# Designing a minibinder against an anti-sigma factor antagonist

The target is an anti-sigma factor antagonist from Actinomycetes.

Target sequence: MCYNLRVTATPPQLSHLIVAADGEVRVALAGEVDLAVADELHRWLTGAAGDHPGLPVVVDMSAVTFIDSSGIRAFVRARADVTAAGCGMRLVNTTGMALRVLQVAGVYTHLSGEPVE

Starting binder sequence: MSLYEESDKIEEYYKKKFSKFKNGEEVFSYLLKIFDGIPLEKKEKLFSKKEIKEFREWILKLKEKYKNNKNLEDYLGLAVAAGLIIKEILRRP

Predicted starting complex, target first:
């Protein structure tokens, strides 16, 4: 089975791939994070933690082009739920406009670092 | 105030601000008009030329994607994200 999603004429806004290896669960995201995918994103992140107890969830943002306020809320909620389940969650490789949106929204340091209560 | 509660208040503010527009074309045209009215020197205090170009292109893509969409909820979060960037540029002296 191919890890990469096949791009169609009308590709999905957000694609994901979850790989547990090297002491972490890596969730690689590609596309735009907005309302259309916010609930699915939350389920993918909490599911990754639930499927791999005790491993940090590392969200690879390198292919995420933009994020909106719904996406921010999904990440904040997911981080809280993943932390409550005993796992860490952090965003890595955030770049471009997604990085700038997170920075101006004031959540980048919170989401990119170790979980705090 | 938690980050969760702060995000909800920001979104409600922009929801009220954008509710007067008929569709996504009007919302993103409004944001683009504000952005294009900001002097380049002021934009460059916060963002590189590459980032400025990418942000403008992003708004143009959203305008086209949602041009006939009358349901603000479908793109409100995107409009809020764009608005936050514009507001931050304007906030600086």
């Amino acid at each position: 089975m191919c890890y990469n999603l096949r791009v169609t004429a009308t590709p999905p806004q957000l694609s994901h791939l979850i790989v547990a290896a090297d002491g972490e669960v890596r969730v690689a995201l590609a596309g735009e994070v907005d309302l259309a995918v916010a609930d699915e994103l939350h389920r993918w992140l909490t599911g990754a933690a639930g499927d791999h107890p005790g491993l940090p969830v590392v969200v690879d943002m390198s292919a995420v082009t933009f994020i909106d306020s719904s996406g921010i809320r999904a990440f904040v909620r997911a981080r809280a739920d993943v932390t409550a389940a005993g796992c860490g969650m952090r965003l890595v490789n955030t770049t471009g406009m997604a990085l700038r949106v997170l920075q101006v929204a004031g959540v980048y340091t919170h989401l990119s670092g170790e979980p705090v209560e | 105030m938690s980050l969760y509660e702060e995000s909800d208040k920001i979104e409600e503010y922009y929801k009220k601000k954008f509710s007067k527009f008929k569709n996504g074309e009007e919302v993103f045209s409004y944001l683009l008009k504000i952005f294009d009215g900001i002097p380049l020197e002021k934009k460059e205090k916060l963002f590189s030329k590459k980032e400025i170009k990418e942000f403008r292109e992003w708004i143009l893509k959203l305008k086209e994607k949602y041009k006939n969409n009358k349901n603000l909820e479908d793109y409100l979060g995107l409009a809020v994200a764009a608005g936050l960037i514009i507001k931050e540029i304007l906030r600086r002296p």

Every structure and binding outcome here is predicted by computation; none has been measured.

1. L3S is predicted to impair binding. In the starting design, this helix 1 leucine rests against the target's V107 and H110. With serine in its place, the binder can no longer be positioned reliably on the target, perhaps because a short polar side chain cannot cover that patch. The starting design remains the parent sequence, the best so far and the basis for the next mutant.

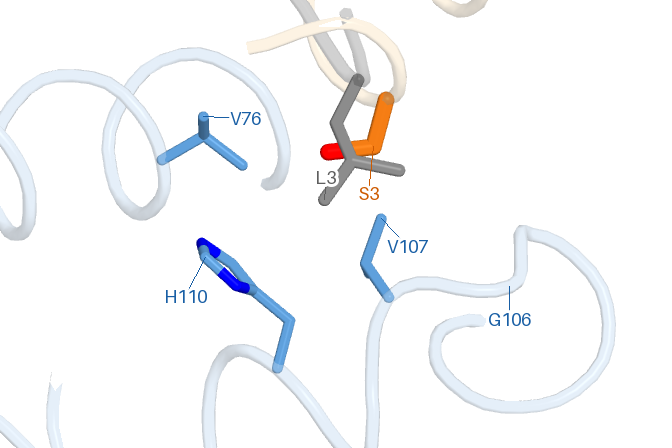
L3S laid onto the parent's pose near target V76, G106, V107 and H110, with the old side chain gray, the new one orange and target residues blue. These views use one predicted model apiece and draw its polar contacts as dashes; the text follows the consensus of the predictions, so the two can differ.

2. For E11S+F55M+K65Y, the predicted effect is negative. The parent's E11, in helix 1, hydrogen-bonds to target S69 and forms a salt bridge with target R73. In helix 4, F55 lies against target M97, while K65 only grazes target Q13. The mutant has no dependable bound structure. Losing the glutamate's polar contacts is a plausible cause, but the three mutations cannot be separated, and none is kept.

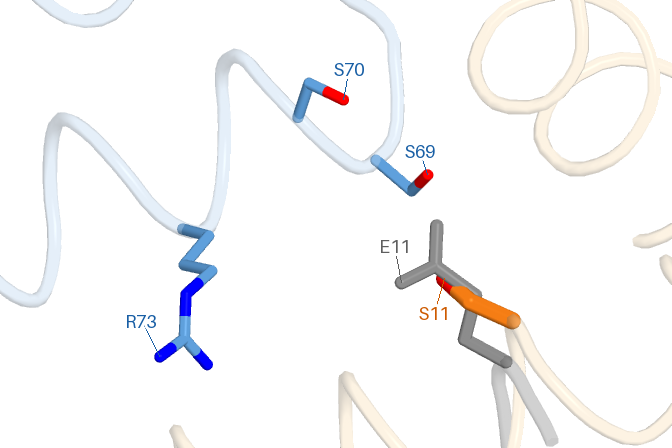
E11S beside target S69, S70 and R73.

3. Y4E is predicted to improve binding. Both tyrosine and glutamate at this helix 1 position lean on target R77, and elsewhere the binder's F47 loses touch with target M97, so the contacts alone do not explain the gain. A smaller, flexible polar side chain may simply suit the neighboring arginine better than a bulky ring does. Y4E joins the parent sequence.

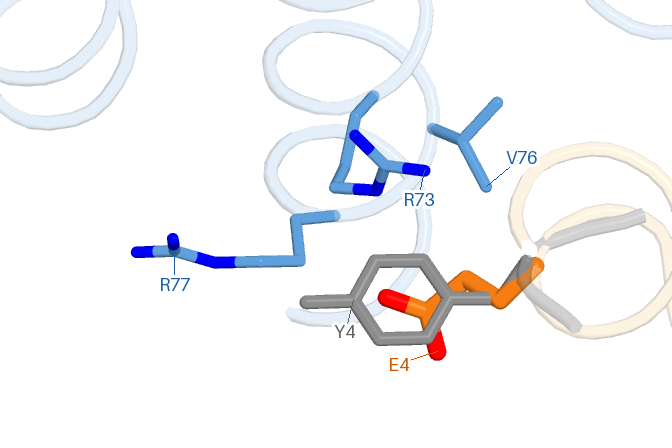
Y4E with target R73, V76 and R77.

4. S7L is predicted to boost binding substantially. The serine, about a turn further along helix 1, only brushes target S69 and R73, whereas leucine settles against I72 and R73. The binder's E4 also comes to rest on target R73 and its F47 regains target M97, although its V80 slips off target S69. Leucine probably fills space that serine leaves open, covering the isoleucine and the nonpolar stem of the arginine. S7L is carried forward.

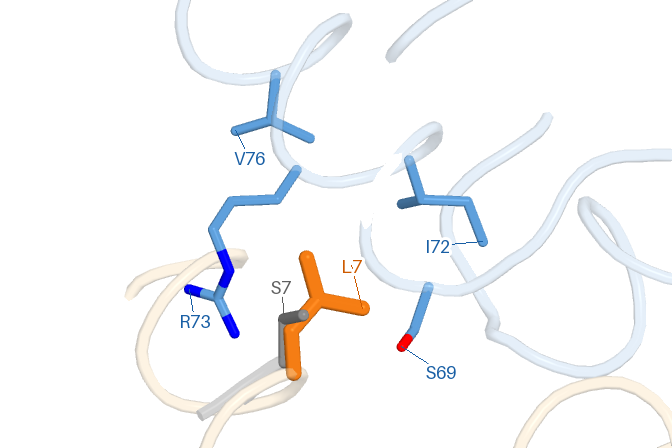
S7L among target S69, I72, R73 and V76.

5. L46F+E51L+L78D is expected to hurt badly. In helix 3, F46 keeps the backbone hydrogen bond to target R100 and adds packing against R100 and V104. In helix 4, position 51 trades a salt bridge with target R100 for contact with G96 and M97. In helix 5, L78 had covered target D34 and D68 and made a backbone hydrogen bond to D68; aspartate loses these and puts a negative charge beside D68. That repulsion is the likeliest culprit, though it is not tested alone. The parent sequence stands.

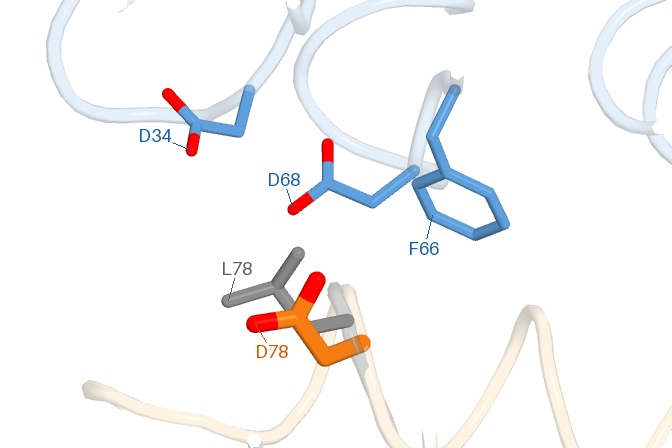
L78D next to target D34, F66 and D68.

6. The predicted effect of L7F+L78N+E88Y is strongly negative. F7 still touches target I72 and reaches S69 and A105, but gives up R73. N78 holds on to target D68 while losing D34, and Y88, in helix 5, sits on target V104 as the glutamate did. The binder's E4 also stops packing against target R73 and R77, and its F47 leaves target M97. An oversized ring at 7 or lost nonpolar cover at 78 could each contribute. All three mutations are dropped.

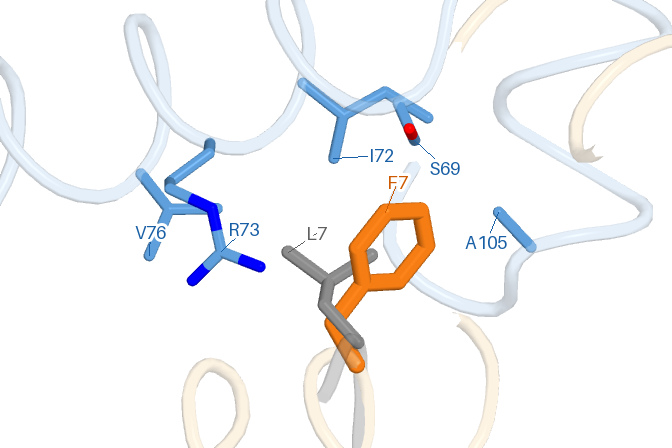
L7F with target S69, I72, R73, V76 and A105.

7. F47L+E51L+K61R is expected to help. In the binder loop before helix 4, L47 touches target M97 and R100, as phenylalanine did. L51 again exchanges the salt bridge to target R100 for packing against G96 and M97. In helix 4, R61 pairs with target E32, where lysine had no lasting contact. The binder's L46 and V80 also pick up packing against target R100 and S69, respectively. The gain could come from the new charge pair, better cover around the methionine, or both. All three mutations enter the parent sequence.

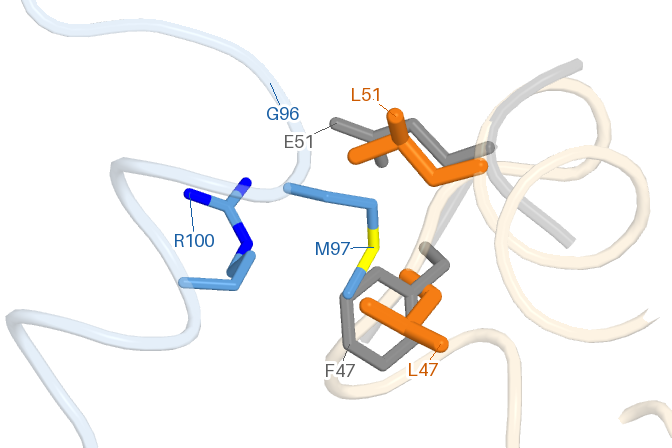
E51L and F47L around target G96, M97 and R100.

8. L7V+L46P+L47P is predicted to diminish binding sharply. The shorter V7 reaches target R73 but no longer I72. Neither proline keeps a stable hold on the target, so the leucines' contacts with M97 and R100 disappear, including the backbone hydrogen bond from position 46. The binder's L51 also loses target G96, and its L78 loses target D34. Proline restricts the backbone and may distort helix 3 and the following loop, though valine could share the blame. The parent sequence is unchanged.

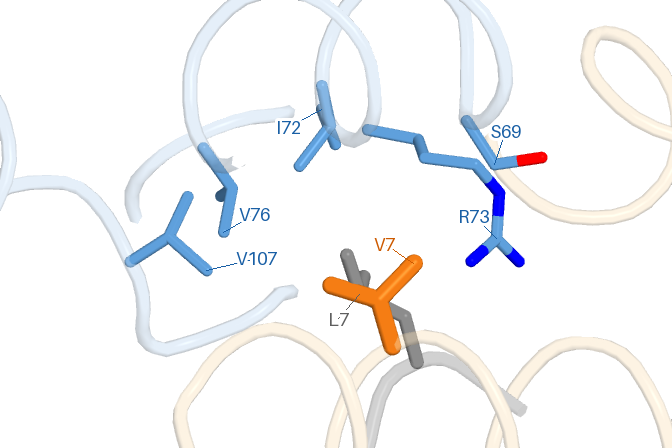
L7V near target S69, I72, R73, V76 and V107.

9. With L78N+V80Q+E88L, all in helix 5, the predicted effect is large and negative. N78 adds a hydrogen bond to target D68 but loses D34. Q80 keeps valine's contact with target S69 and adds a hydrogen bond to it, while L88 stays on target V104. Meanwhile, the binder's E4 loses its salt bridge to target R73 and its packing against R73 and R77. New hydrogen bonds may not repay the cost of pulling polar groups out of water. The mutant is set aside.

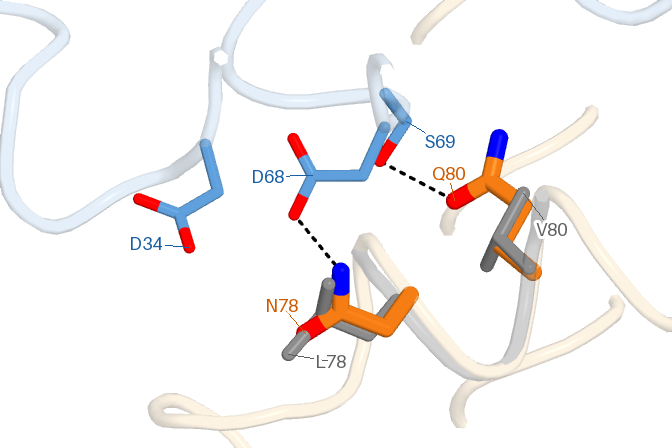
L78N and V80Q beside target D34, D68 and S69.

10. L46M is predicted to leave binding about the same. Methionine, like leucine, lies against target R100 and preserves the backbone hydrogen bond to it. The two are nonpolar and similar in size, which probably makes them interchangeable here. The parent sequence keeps L46.

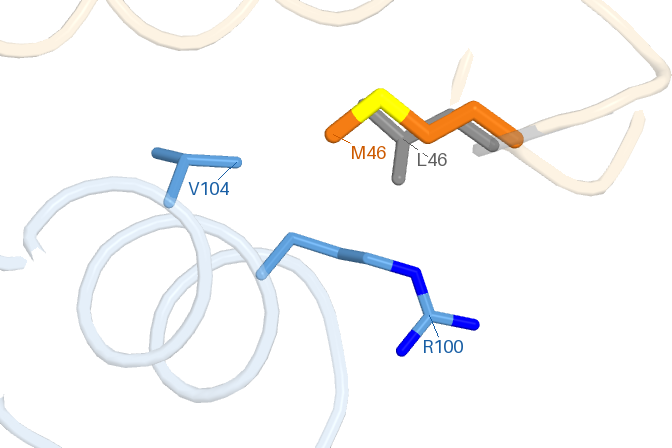
L46M with target R100 and V104.

11. For E4Q, the predicted effect is neutral. In the current parent, E4 packs against target R73 and R77 and forms salt bridges with both. Glutamine gives these up and rests on target V76. This suggests that negative charge is dispensable here, and that the earlier gain from Y4E may owe more to replacing the ring with a smaller polar group. E4 stays.

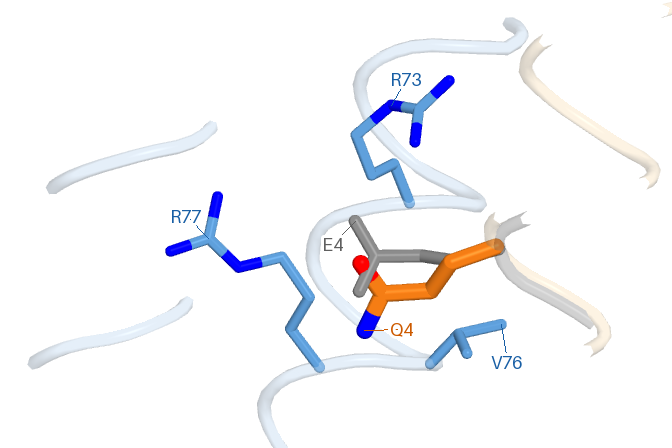
E4Q near target R73, V76 and R77.

12. G77K is expected to hurt. The binder's glycine makes a backbone-to-backbone hydrogen bond with target S69, which lysine retains while adding contact with D68 and S70. Its neighbors fare worse: L78 loses target D34 and its backbone hydrogen bond to D68, and V80 comes off target S69. Although a positive charge near an aspartate looks attractive, a long side chain probably crowds a spot where the backbones meet. The parent sequence retains glycine.

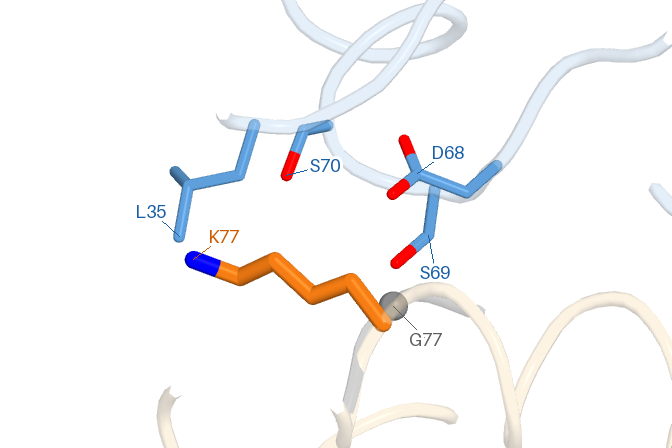
G77K alongside target L35, D68, S69 and S70.

13. E11W+L51F+I85M is predicted to impair binding severely. In the parent, E11 bonds with target S69 and R73, L51 covers target G96 and M97, and I85 in helix 5 nestles among target M97, R100, V101 and V104. The mutant's placement is too uncertain to read new contacts from. Tryptophan cannot replace the salt bridge, and the other two side chains may fit poorly, but their separate effects are unknown. None is adopted.

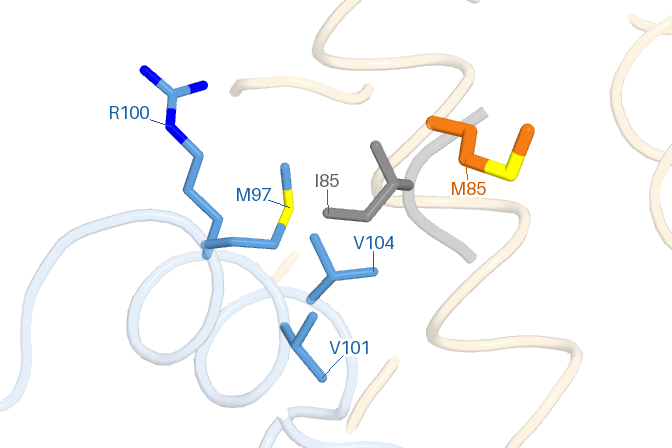
I85M among target M97, R100, V101 and V104.

14. L46F makes little difference to predicted binding. Phenylalanine preserves both the packing and the backbone hydrogen bond with target R100 and extends to V104, which the binder's L84 now touches too. The extra contact brings no clear benefit, so L46 remains. With L46F tolerated alone and E51L part of an improved mutant, L78D looks still more likely to be the problem in mutant 5.

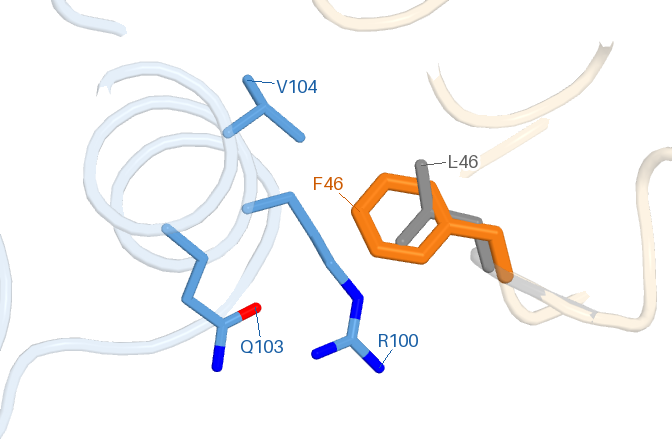
L46F beside target R100, Q103 and V104.

15. L7E+E11K+W58N is predicted to diminish binding greatly. E7 keeps target I72 but loses R73, and K11 has no stable contact where glutamate engaged target S69 and R73. The binder's E4 lets go of that arginine as well. In helix 4, W58 had rested on target F66, while asparagine only skims E32 and F66. Putting a charge against an isoleucine and a lysine near an arginine could both unsettle helix 1, though neither is isolated here. The parent sequence carries on.

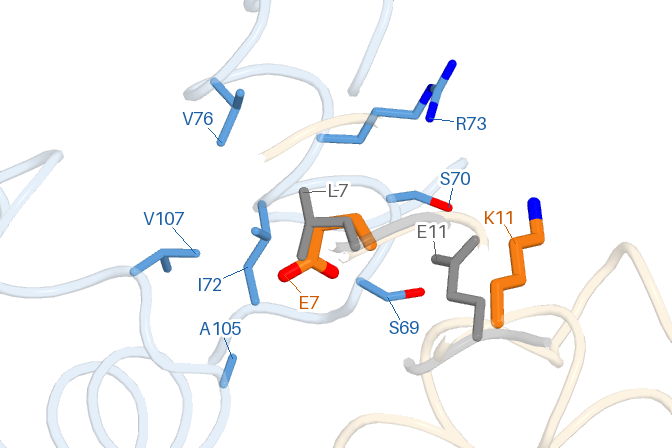
L7E and E11K with target S69, S70, I72, R73, V76, A105 and V107.

16. W58I is expected neither to help nor to hurt appreciably. Isoleucine maintains the contact with target F66, and the binder's L78 and A81 now touch that ring too. A smaller nonpolar side chain apparently suffices, perhaps because these neighbors share the work. W58 is retained.

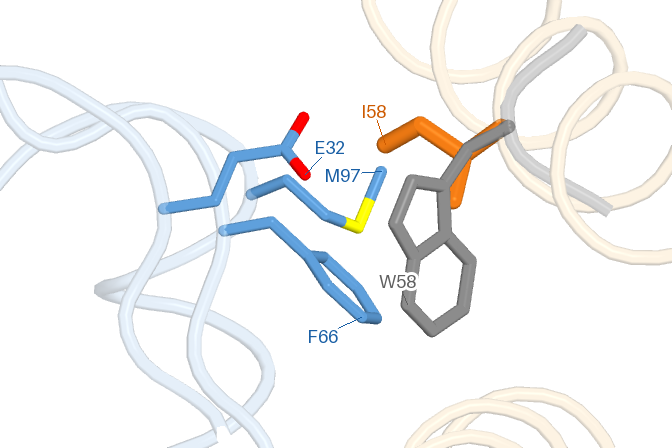
W58I near target E32, F66 and M97.

The best design of the series is mutant 7, which carries Y4E+S7L+F47L+E51L+K61R. It is predicted to bind far better than the starting design, and its interface is modelled with confidence.

Final binder sequence: MSLEEELDKIEEYYKKKFSKFKNGEEVFSYLLKIFDGIPLEKKEKLLSKKLIKEFREWILRLKEKYKNNKNLEDYLGLAVAAGLIIKEILRRP

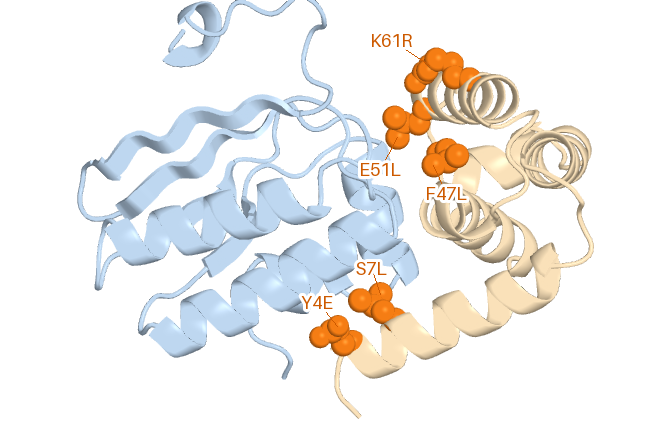
The whole final complex, with the target pale blue, the binder pale orange and side chains that differ from the start as orange spheres.

So what does this target want? Along binder helix 1, the predictions favor leucine at position 7, against target I72 and R73, the largest gain from a single mutation. They also prefer leucine to serine at position 3, beside target H110. Around these, the acidic D8 and E11 pair with target R73, and every mutant that replaces E11 fares worse, though always alongside other mutations. Position 4 accepts either glutamate or glutamine.

Elsewhere, the favored design surrounds target M97 with nonpolar side chains at binder positions 47, 51, 55 and 85, with I85 also reaching target V101 and V104. It keeps glycine at 77 against the backbone of target S69, and leucine at 78 over target D34 and D68. Arginine at 61 pairs with target E32, although its benefit is seen only together with L47 and L51. Binder positions 46 and 58 tolerate the other nonpolar residues tried singly: methionine or phenylalanine at 46, and isoleucine at 58.

The predictions argue against serine at binder position 3 and a long side chain such as lysine at 77. With less certainty, because the evidence comes from combined mutations, they also disfavor aspartate or asparagine at 78, prolines at 46 and 47, and phenylalanine, valine or glutamate in place of L7.